Designing a minibinder against YxaF

YxaF is a putative transcriptional regulator of the helix-turn-helix type. The site considered here is mostly helical, with loops alongside, and mixes nonpolar and charged side chains.

Target sequence: MSTRERILMAATHLFQLKGYHATGLNEILRKSNAPKGSLYYYFPNGKEQLALESIELTKVFVEGLIREKLSRIDDPAEAIKSAIQEMAENLDTDESEKISLKSTKKVSVNLVALETFSSNENLRKACESAFDAWQNIYAEKLIQGGFSRQKAEKLSMVIQSMVEGAIVMSLTKKSDSPFLEVAEAIPSILTRR

Starting binder, 63 residues: MTEEEKRELRELAARSAGIIQMYVFLLFMKRLEAAGGPNNVSPEEQIKILIELFREVKEVLGL

Co-folded model of the target and the binder:
């Protein structure tokens, strides 16, 4: 793993755990085991560049993860319910040595989005792009399952909002119940009419 | 997966569970870039790449 890659990986991890403002460049360097001068050499625009690249890395991975989860089941309501249930079942804690490869519980950009939406236009746009990409995957699944484009777009926004809400509630309650409640509601929310 | 990637996965697993997922993010992005970039790889091919990556990671880590 290159020095640049170690820095980006450490930054992505810290931004997800602590957010944009609470994460310092010195902390990123220590966690990446990178030389003092290397951060600005690889990331000339500093902390903002790191955050933008971290959001892109997260956006692309979570896109792939959602697509894979939804590909397992043909019925859109069943697929989306199952995907949200799996988010709950793969709970990862910072104090655990357990590895969750498929969990999206700690990989949302919502913490960075809430910190920066009024103060950093570039980070706001990057977070918006991530949410739009994830939302669109739900819309594509609904369209493939026979929903009209207009209805699929409306319902996908509801689903994405509920998933982000479940992430926040699950983390603050230290409980999977928000994901399970959202999953149970999915069949009644999704109608083709 | 390269021998270097396998070694790094094992080293990260021994030190911190929280950073393993970030390394898997990086590996997925690298595979997408090698296949033409995220915007030029079909959804079906992205699913295949991700499934294979998870299989290899689980094998290396003994999961």
């Amino acid at each position: 793993m290159s020095t640049r890659e170690r820095i980006l990986m450490a930054a992505t991890h810290l931004f997800q755990l602590k957010g944009y403002h609470a994460t310092g460049l010195n902390e990123i360097l220590r966690k990446s085991n990178a030389p003092k001068g290397s951060l600005y050499y690889y990331f000339p625009n500093g902390k903002e560049q790191l955050a933008l690249e971290s959001i892109e890395l997260t956006k692309v991975f979570v896109e792939g993860l959602i697509r894979e989860k939804l590909s397992r089941i043909d019925d859109p309501a069943e697929a989306i319910k199952s995907a949200i249930q799996e988010m709950a079942e793969n709970l990862d804690t910072d104090e655990s040595e357990k590895i969750s490869l498929k969990s999206t519980k700690k990989v949302s950009v919502n913490l960075v989005a809430l910190e920066t939406f009024s103060s950093n236009e570039n980070l706001r746009k990057a977070c918006e792009s991530a949410f739009d990409a994830w939302q669109n995957i739900y819309a594509e699944k609904l369209i493939q399952g026979g929903f009209s484009r207009q209805k699929a777009e409306k319902l996908s926004m509801v689903i994405q909002s509920m998933v982000e809400g479940a992430i926040v509630m699950s983390l603050t309650k230290k409980s999977d119940s928000p994901f399970l409640e959202v999953a149970e509601a999915i069949p009644s929310i999704l109608t083709r009419r | 997966m390269t021998e270097e990637e396998k070694r790094e996965l094992r080293e990260l697993a021994a030190r911190s569970a929280g950073i393993i997922q970030m390394y898997v993010f990086l590996l997925f992005m690298k595979r997408l870039e090698a296949a033409g970039g995220p915007n030029n790889v079909s959804p079906e091919e992205q699913i295949k790449i991700l499934i294979e990556l998870f299989r290899e990671v689980k094998e290396v880590l003994g999961l």

The binder's second helix reaches from the target's N-terminal region to the surface around target F61. Its third helix lies along target G64 to E68 and meets the loop carrying target L101.

All structures here are computer models, and every effect on binding is a prediction drawn from them, not a measurement. Each mutant is made from, and compared with, the best design so far: the incumbent.

1. After V24→I + F28→V + L50→Q, how well does the binder bind? Less well than before, the prediction says. Originally, these three side chains together cover target V60, F61, G64 and L65. The mutant cannot be placed reliably. Losing a ring and adding a polar amide may both suit this nonpolar patch poorly, but no single edit can be blamed.

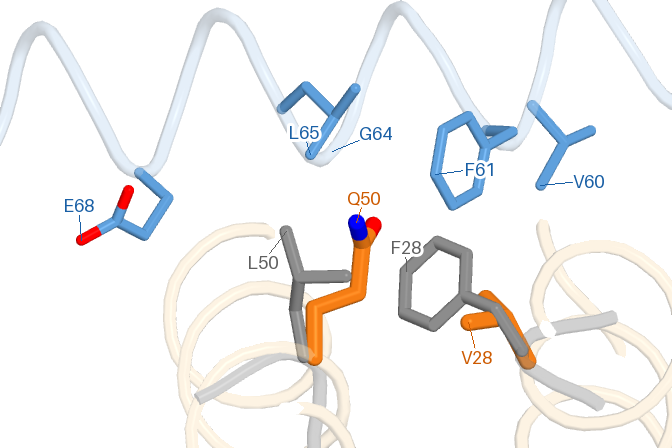
L50→Q and F28→V near target V60, F61, G64 and L65, with old side chains gray, new ones orange and target residues blue. The close-ups each come from a single predicted structure, whose polar contacts are dashed; the text follows the consensus of the predictions, so the two can differ.

2. How does A13→Y + M22→Q + P43→W compare with the incumbent? It is predicted to bind more weakly. Binder A13 has no consistent partner, whereas M22 lies against target M9, T12, H13 and Q16, and binder P43 meets target R67. With no dependable model of the mutant complex, the effects of added bulk and added polarity cannot be separated.

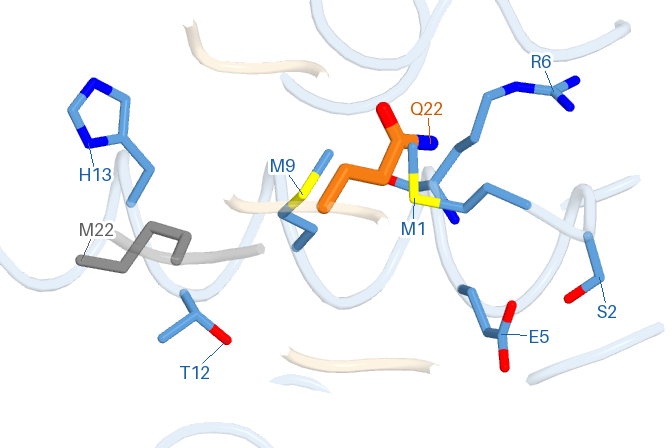
M22→Q, laid onto the earlier design's pose, near target M9, T12 and H13.

3. Would F28→L bind less well than the incumbent? Yes, far less well, by prediction. In helix 2, the phenylalanine spreads over target V60, F61 and G64, while the leucine mutant has no clear bound position. Glycine leaves a shallow hollow on a helix, which a broad ring probably covers better than a shorter, branched side chain.

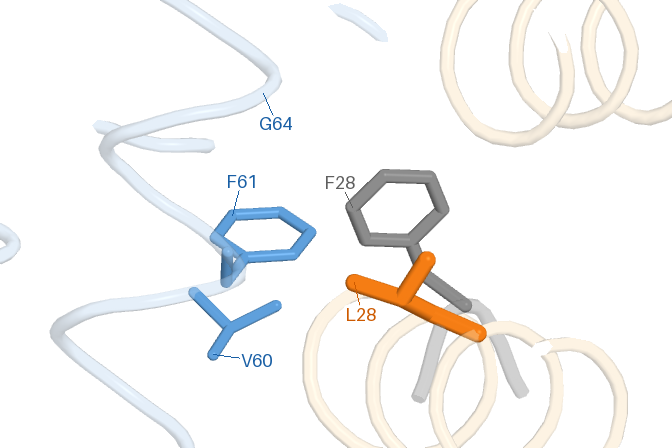
F28→L beside target V60, F61 and G64.

4. Does F25→M bind more tightly than the incumbent? Yes, tighter binding is predicted, and the edit is kept. Methionine retains this helix 2 position's contacts with target L57, T58 and F61 but gives up V107. Binder Q21 also gains contact with target F61. A flexible chain may settle here more easily than a rigid ring.

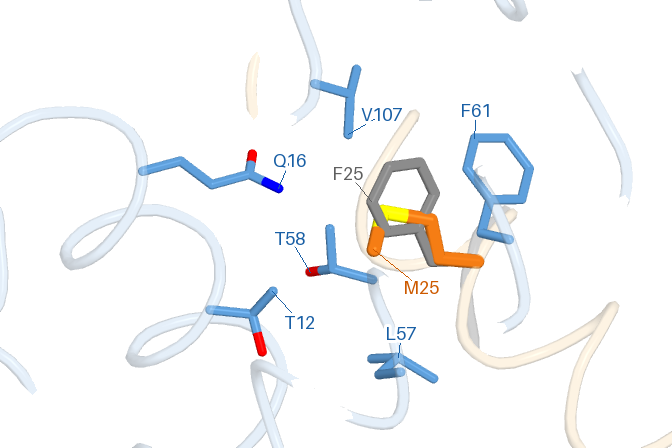
F25→M among target L57, T58, F61 and V107.

5. After R15→H, does the binder hold on more or less avidly? Apparently neither: computed binding is about the same, and the incumbent stays. Neither side chain makes lasting contact with the target from this spot in helix 1, which probably explains the indifference.

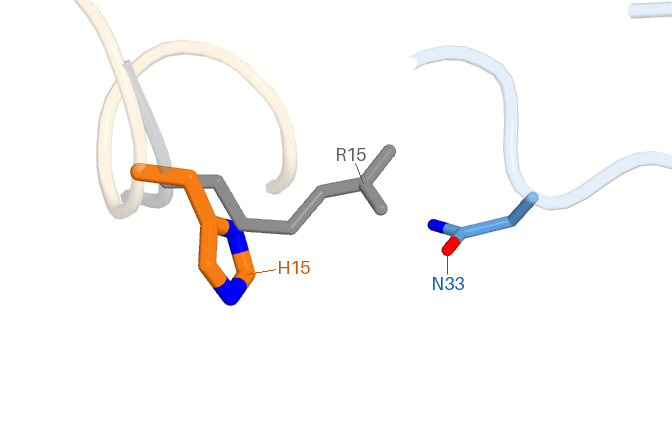
R15→H with target N33.

6. Does binding drop with L26→M? Yes, it is predicted to drop sharply. The helix 2 leucine rests against target E5, and the methionine mutant yields no trustworthy arrangement. Both residues are nonpolar, so leucine's branched shape may matter, though that contact hardly explains so large a loss.

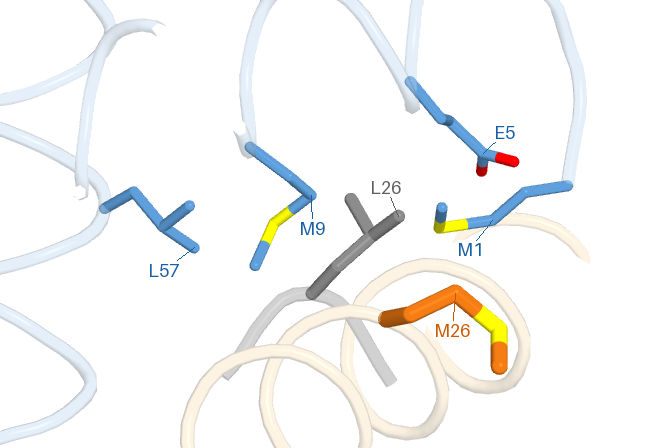
L26→M near target M1, E5, M9 and L57.

7. How well does the binder bind after V57→Y? Far less well, according to the prediction. Either residue touches target L101 from helix 3, but in the mutant, binder K58 loses target L101 and binder Q21 loses target F61. The bulky ring may disturb the fit around the target's loop.

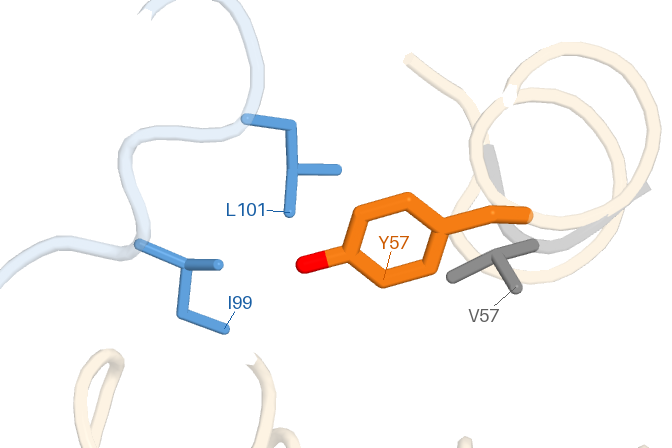
V57→Y beside target I99 and L101.

8. How does M25→W measure up to the incumbent? It is expected to bind much more weakly. Methionine fits against target L57, T58 and F61, whereas tryptophan leaves the binder's placement uncertain. Methionine has now outranked two aromatic residues here, suggesting limited room for a stiff ring.

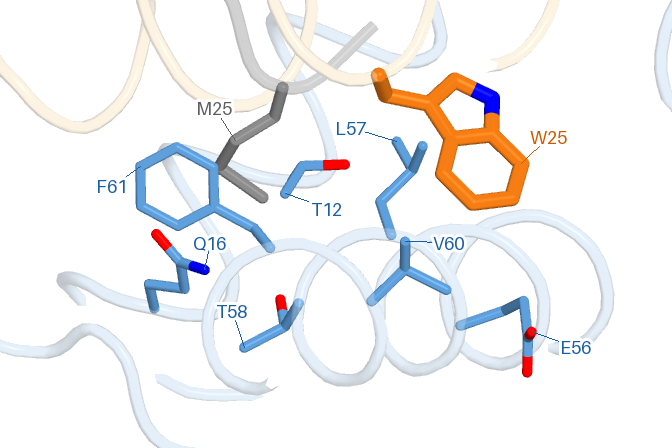
M25→W among target L57, T58, V60 and F61.

9. Would I47→R weaken binding? Yes, the prediction is for a weaker hold. In helix 3, isoleucine lies against target R67 and E68, but arginine keeps only E68, without a salt bridge. The carbon stems of charged residues can serve as a nonpolar surface, and a positive charge may be unwelcome next to target R67.

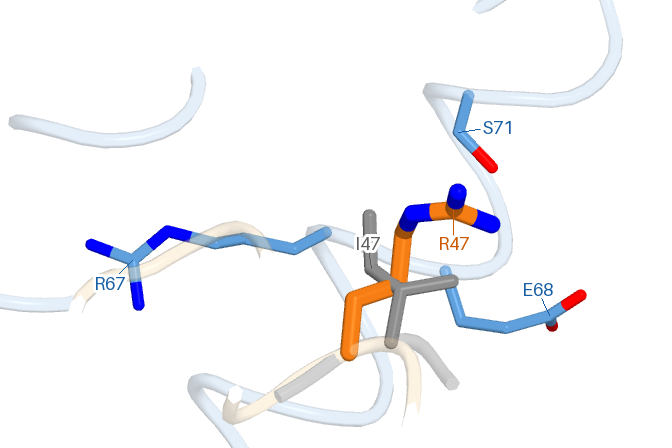
I47→R near target R67, E68 and S71.

10. Does L50→V bind more tightly than the incumbent? No, modelled binding is weaker. Leucine reaches from helix 3 to target G64 and L65. Valine meets target F61 and G64 instead, and the binder sits differently. The longer side chain may be needed to keep the helices properly spaced.

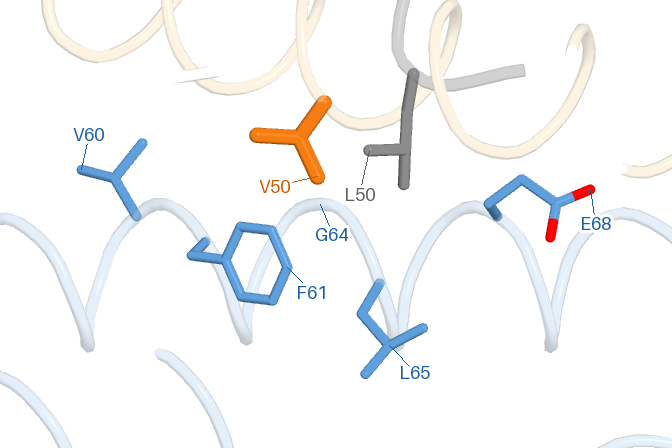
L50→V facing target F61, G64 and L65.

11. Is binding more or less avid after V24→K? Less avid, the computation suggests. The helix 2 valine only grazes target F61 and L101. Lysine leans on target F61, but the binder shifts, parting its I20 from target I99 and its F54 from target L101. A long, charged side chain probably fits badly in these nonpolar surroundings.

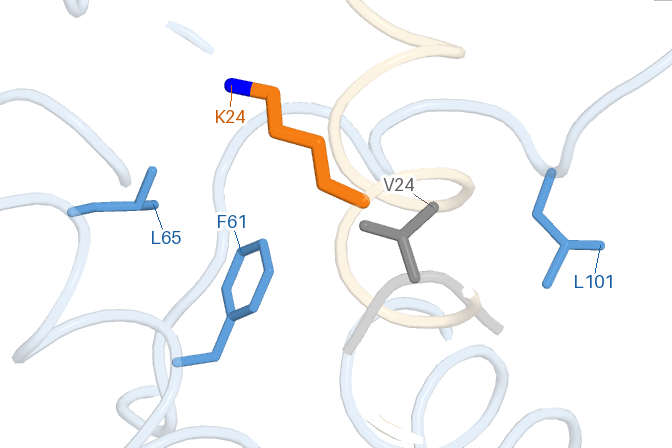
V24→K near target F61, L65 and L101.

12. Does binding fall with M22→I + P43→Y + L50→V? Yes, it is predicted to fall. The binder takes a different position, where I22 merely brushes target M9 and loses methionine's other partners. Binder Y43 trades target R67 for K59, V60 and E63, hydrogen bonding to the last. Binder V50 again meets target F61 and G64, and its showing alone makes it a plausible culprit.

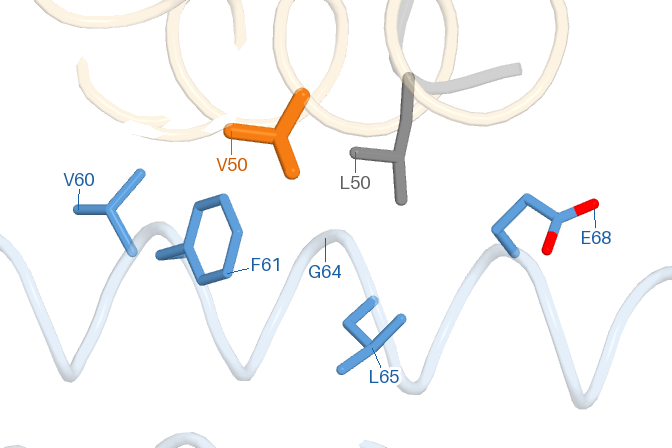
L50→V beside target V60, F61, G64 and L65.

13. With M22→I alone, how well does the binder bind? Better than before, by prediction, so this becomes the incumbent. Isoleucine keeps methionine's contacts with target M9, T12, H13 and Q16. Those unchanged partners do not explain the gain, although a less flexible side chain may cost less to immobilize. The preceding mutant's loss likely arises from the accompanying edits.

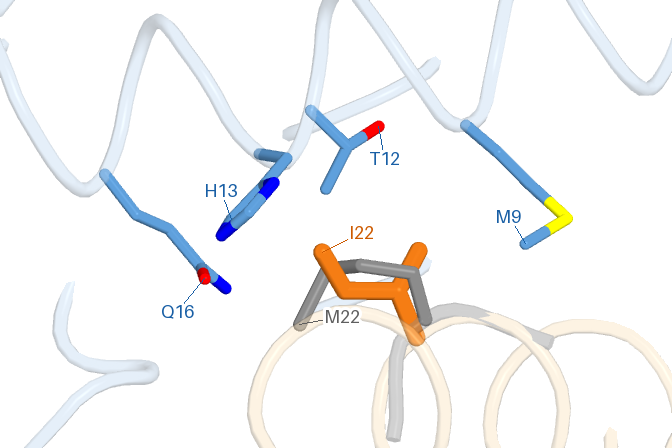
M22→I against target M9, T12, H13 and Q16.

14. How does E8→S + L12→F + F54→L compare with the incumbent? Predicted binding is much the same, and the edits are not kept. In helix 1, S8 nearly lets go of target M1, while F12 gains it and engages target M9 more fully. In helix 3, L54 keeps target L101 but loses F61, L65 and K102. Binder V24 picks up target F61. Gains and losses may cancel.

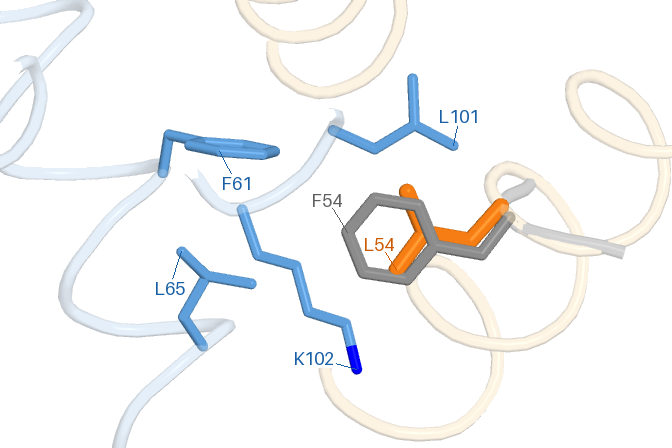
F54→L near target F61, L65, L101 and K102.

15. Would I20→A bind less well than the incumbent? No, it is predicted to bind far better, and the edit is carried forward. Isoleucine presses on target I99 from helix 2, whereas alanine scarcely reaches it and binder L61 now makes that contact. Binder I19 loses target M9, and binder Q21 loses target F61 and a hydrogen bond to the target's L101 backbone. Relief of crowding at the loop may outweigh those losses.

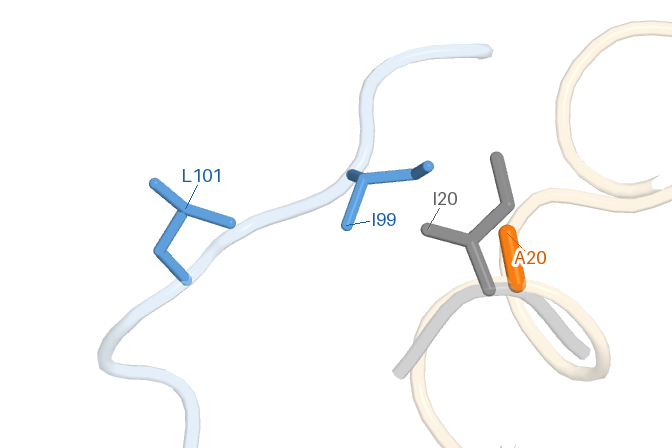
I20→A beside target I99 and L101.

16. Does E8→I + L32→I + I51→R tighten binding? Yes, computed binding is tighter, and all three edits are kept. Binder I8 stays against target M1 without glutamate's hydrogen bond to its backbone, and binder I32 firms up a faint contact with target V60. Binder R51 preserves contact with target E68, adding a salt bridge to it and a hydrogen bond to target S71. That pairing looks favorable, but the credit belongs to the set.

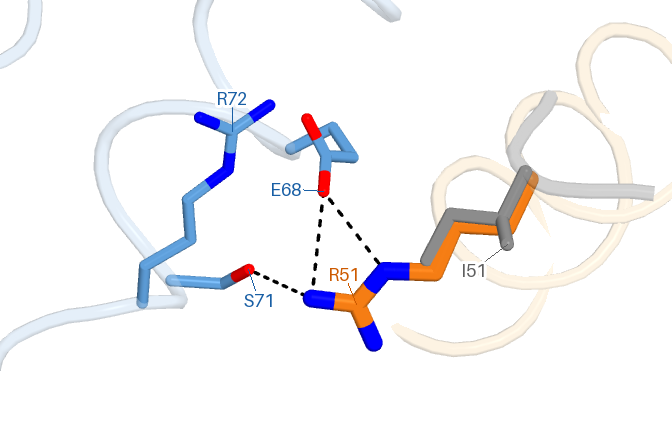
I51→R near target E68, S71 and R72.

The best design overall carries E8→I + I20→A + M22→I + F25→M + L32→I + I51→R. It is predicted to bind far better than the start, and its interface is modelled with confidence.

Final sequence: MTEEEKRILRELAARSAGIAQIYVMLLFMKRIEAAGGPNNVSPEEQIKILRELFREVKEVLGL

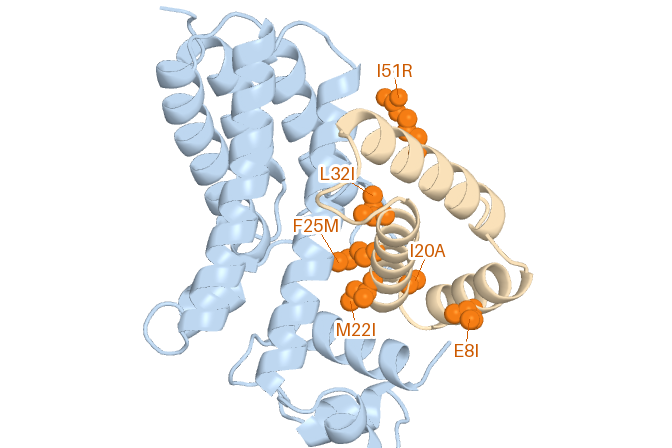
The whole final complex, with the target pale blue, the binder pale orange and side chains that differ from the start as orange spheres.

What does YxaF want from a binder? The predictions favor a nonpolar core of carefully sized side chains. On binder helix 2, that means isoleucine at 22 against target M9, T12 and H13, flexible methionine at 25 against target L57, T58 and F61, leucine at 26, and a phenylalanine ring at 28 over target G64. On helix 3, they favor isoleucine at 47 and leucine at 50. Beside the target's I99 to L101 loop, smaller residues fare better: alanine at binder position 20 and valine at 57.

Charge appears best placed where it has a partner, as binder K30 has in target E5 and binder R51 in target E68, though neither is tested alone. The predictions argue against large rings at binder positions 25 and 57, smaller side chains at 28 and 50, methionine at 26, and positive charges at 24 and 47.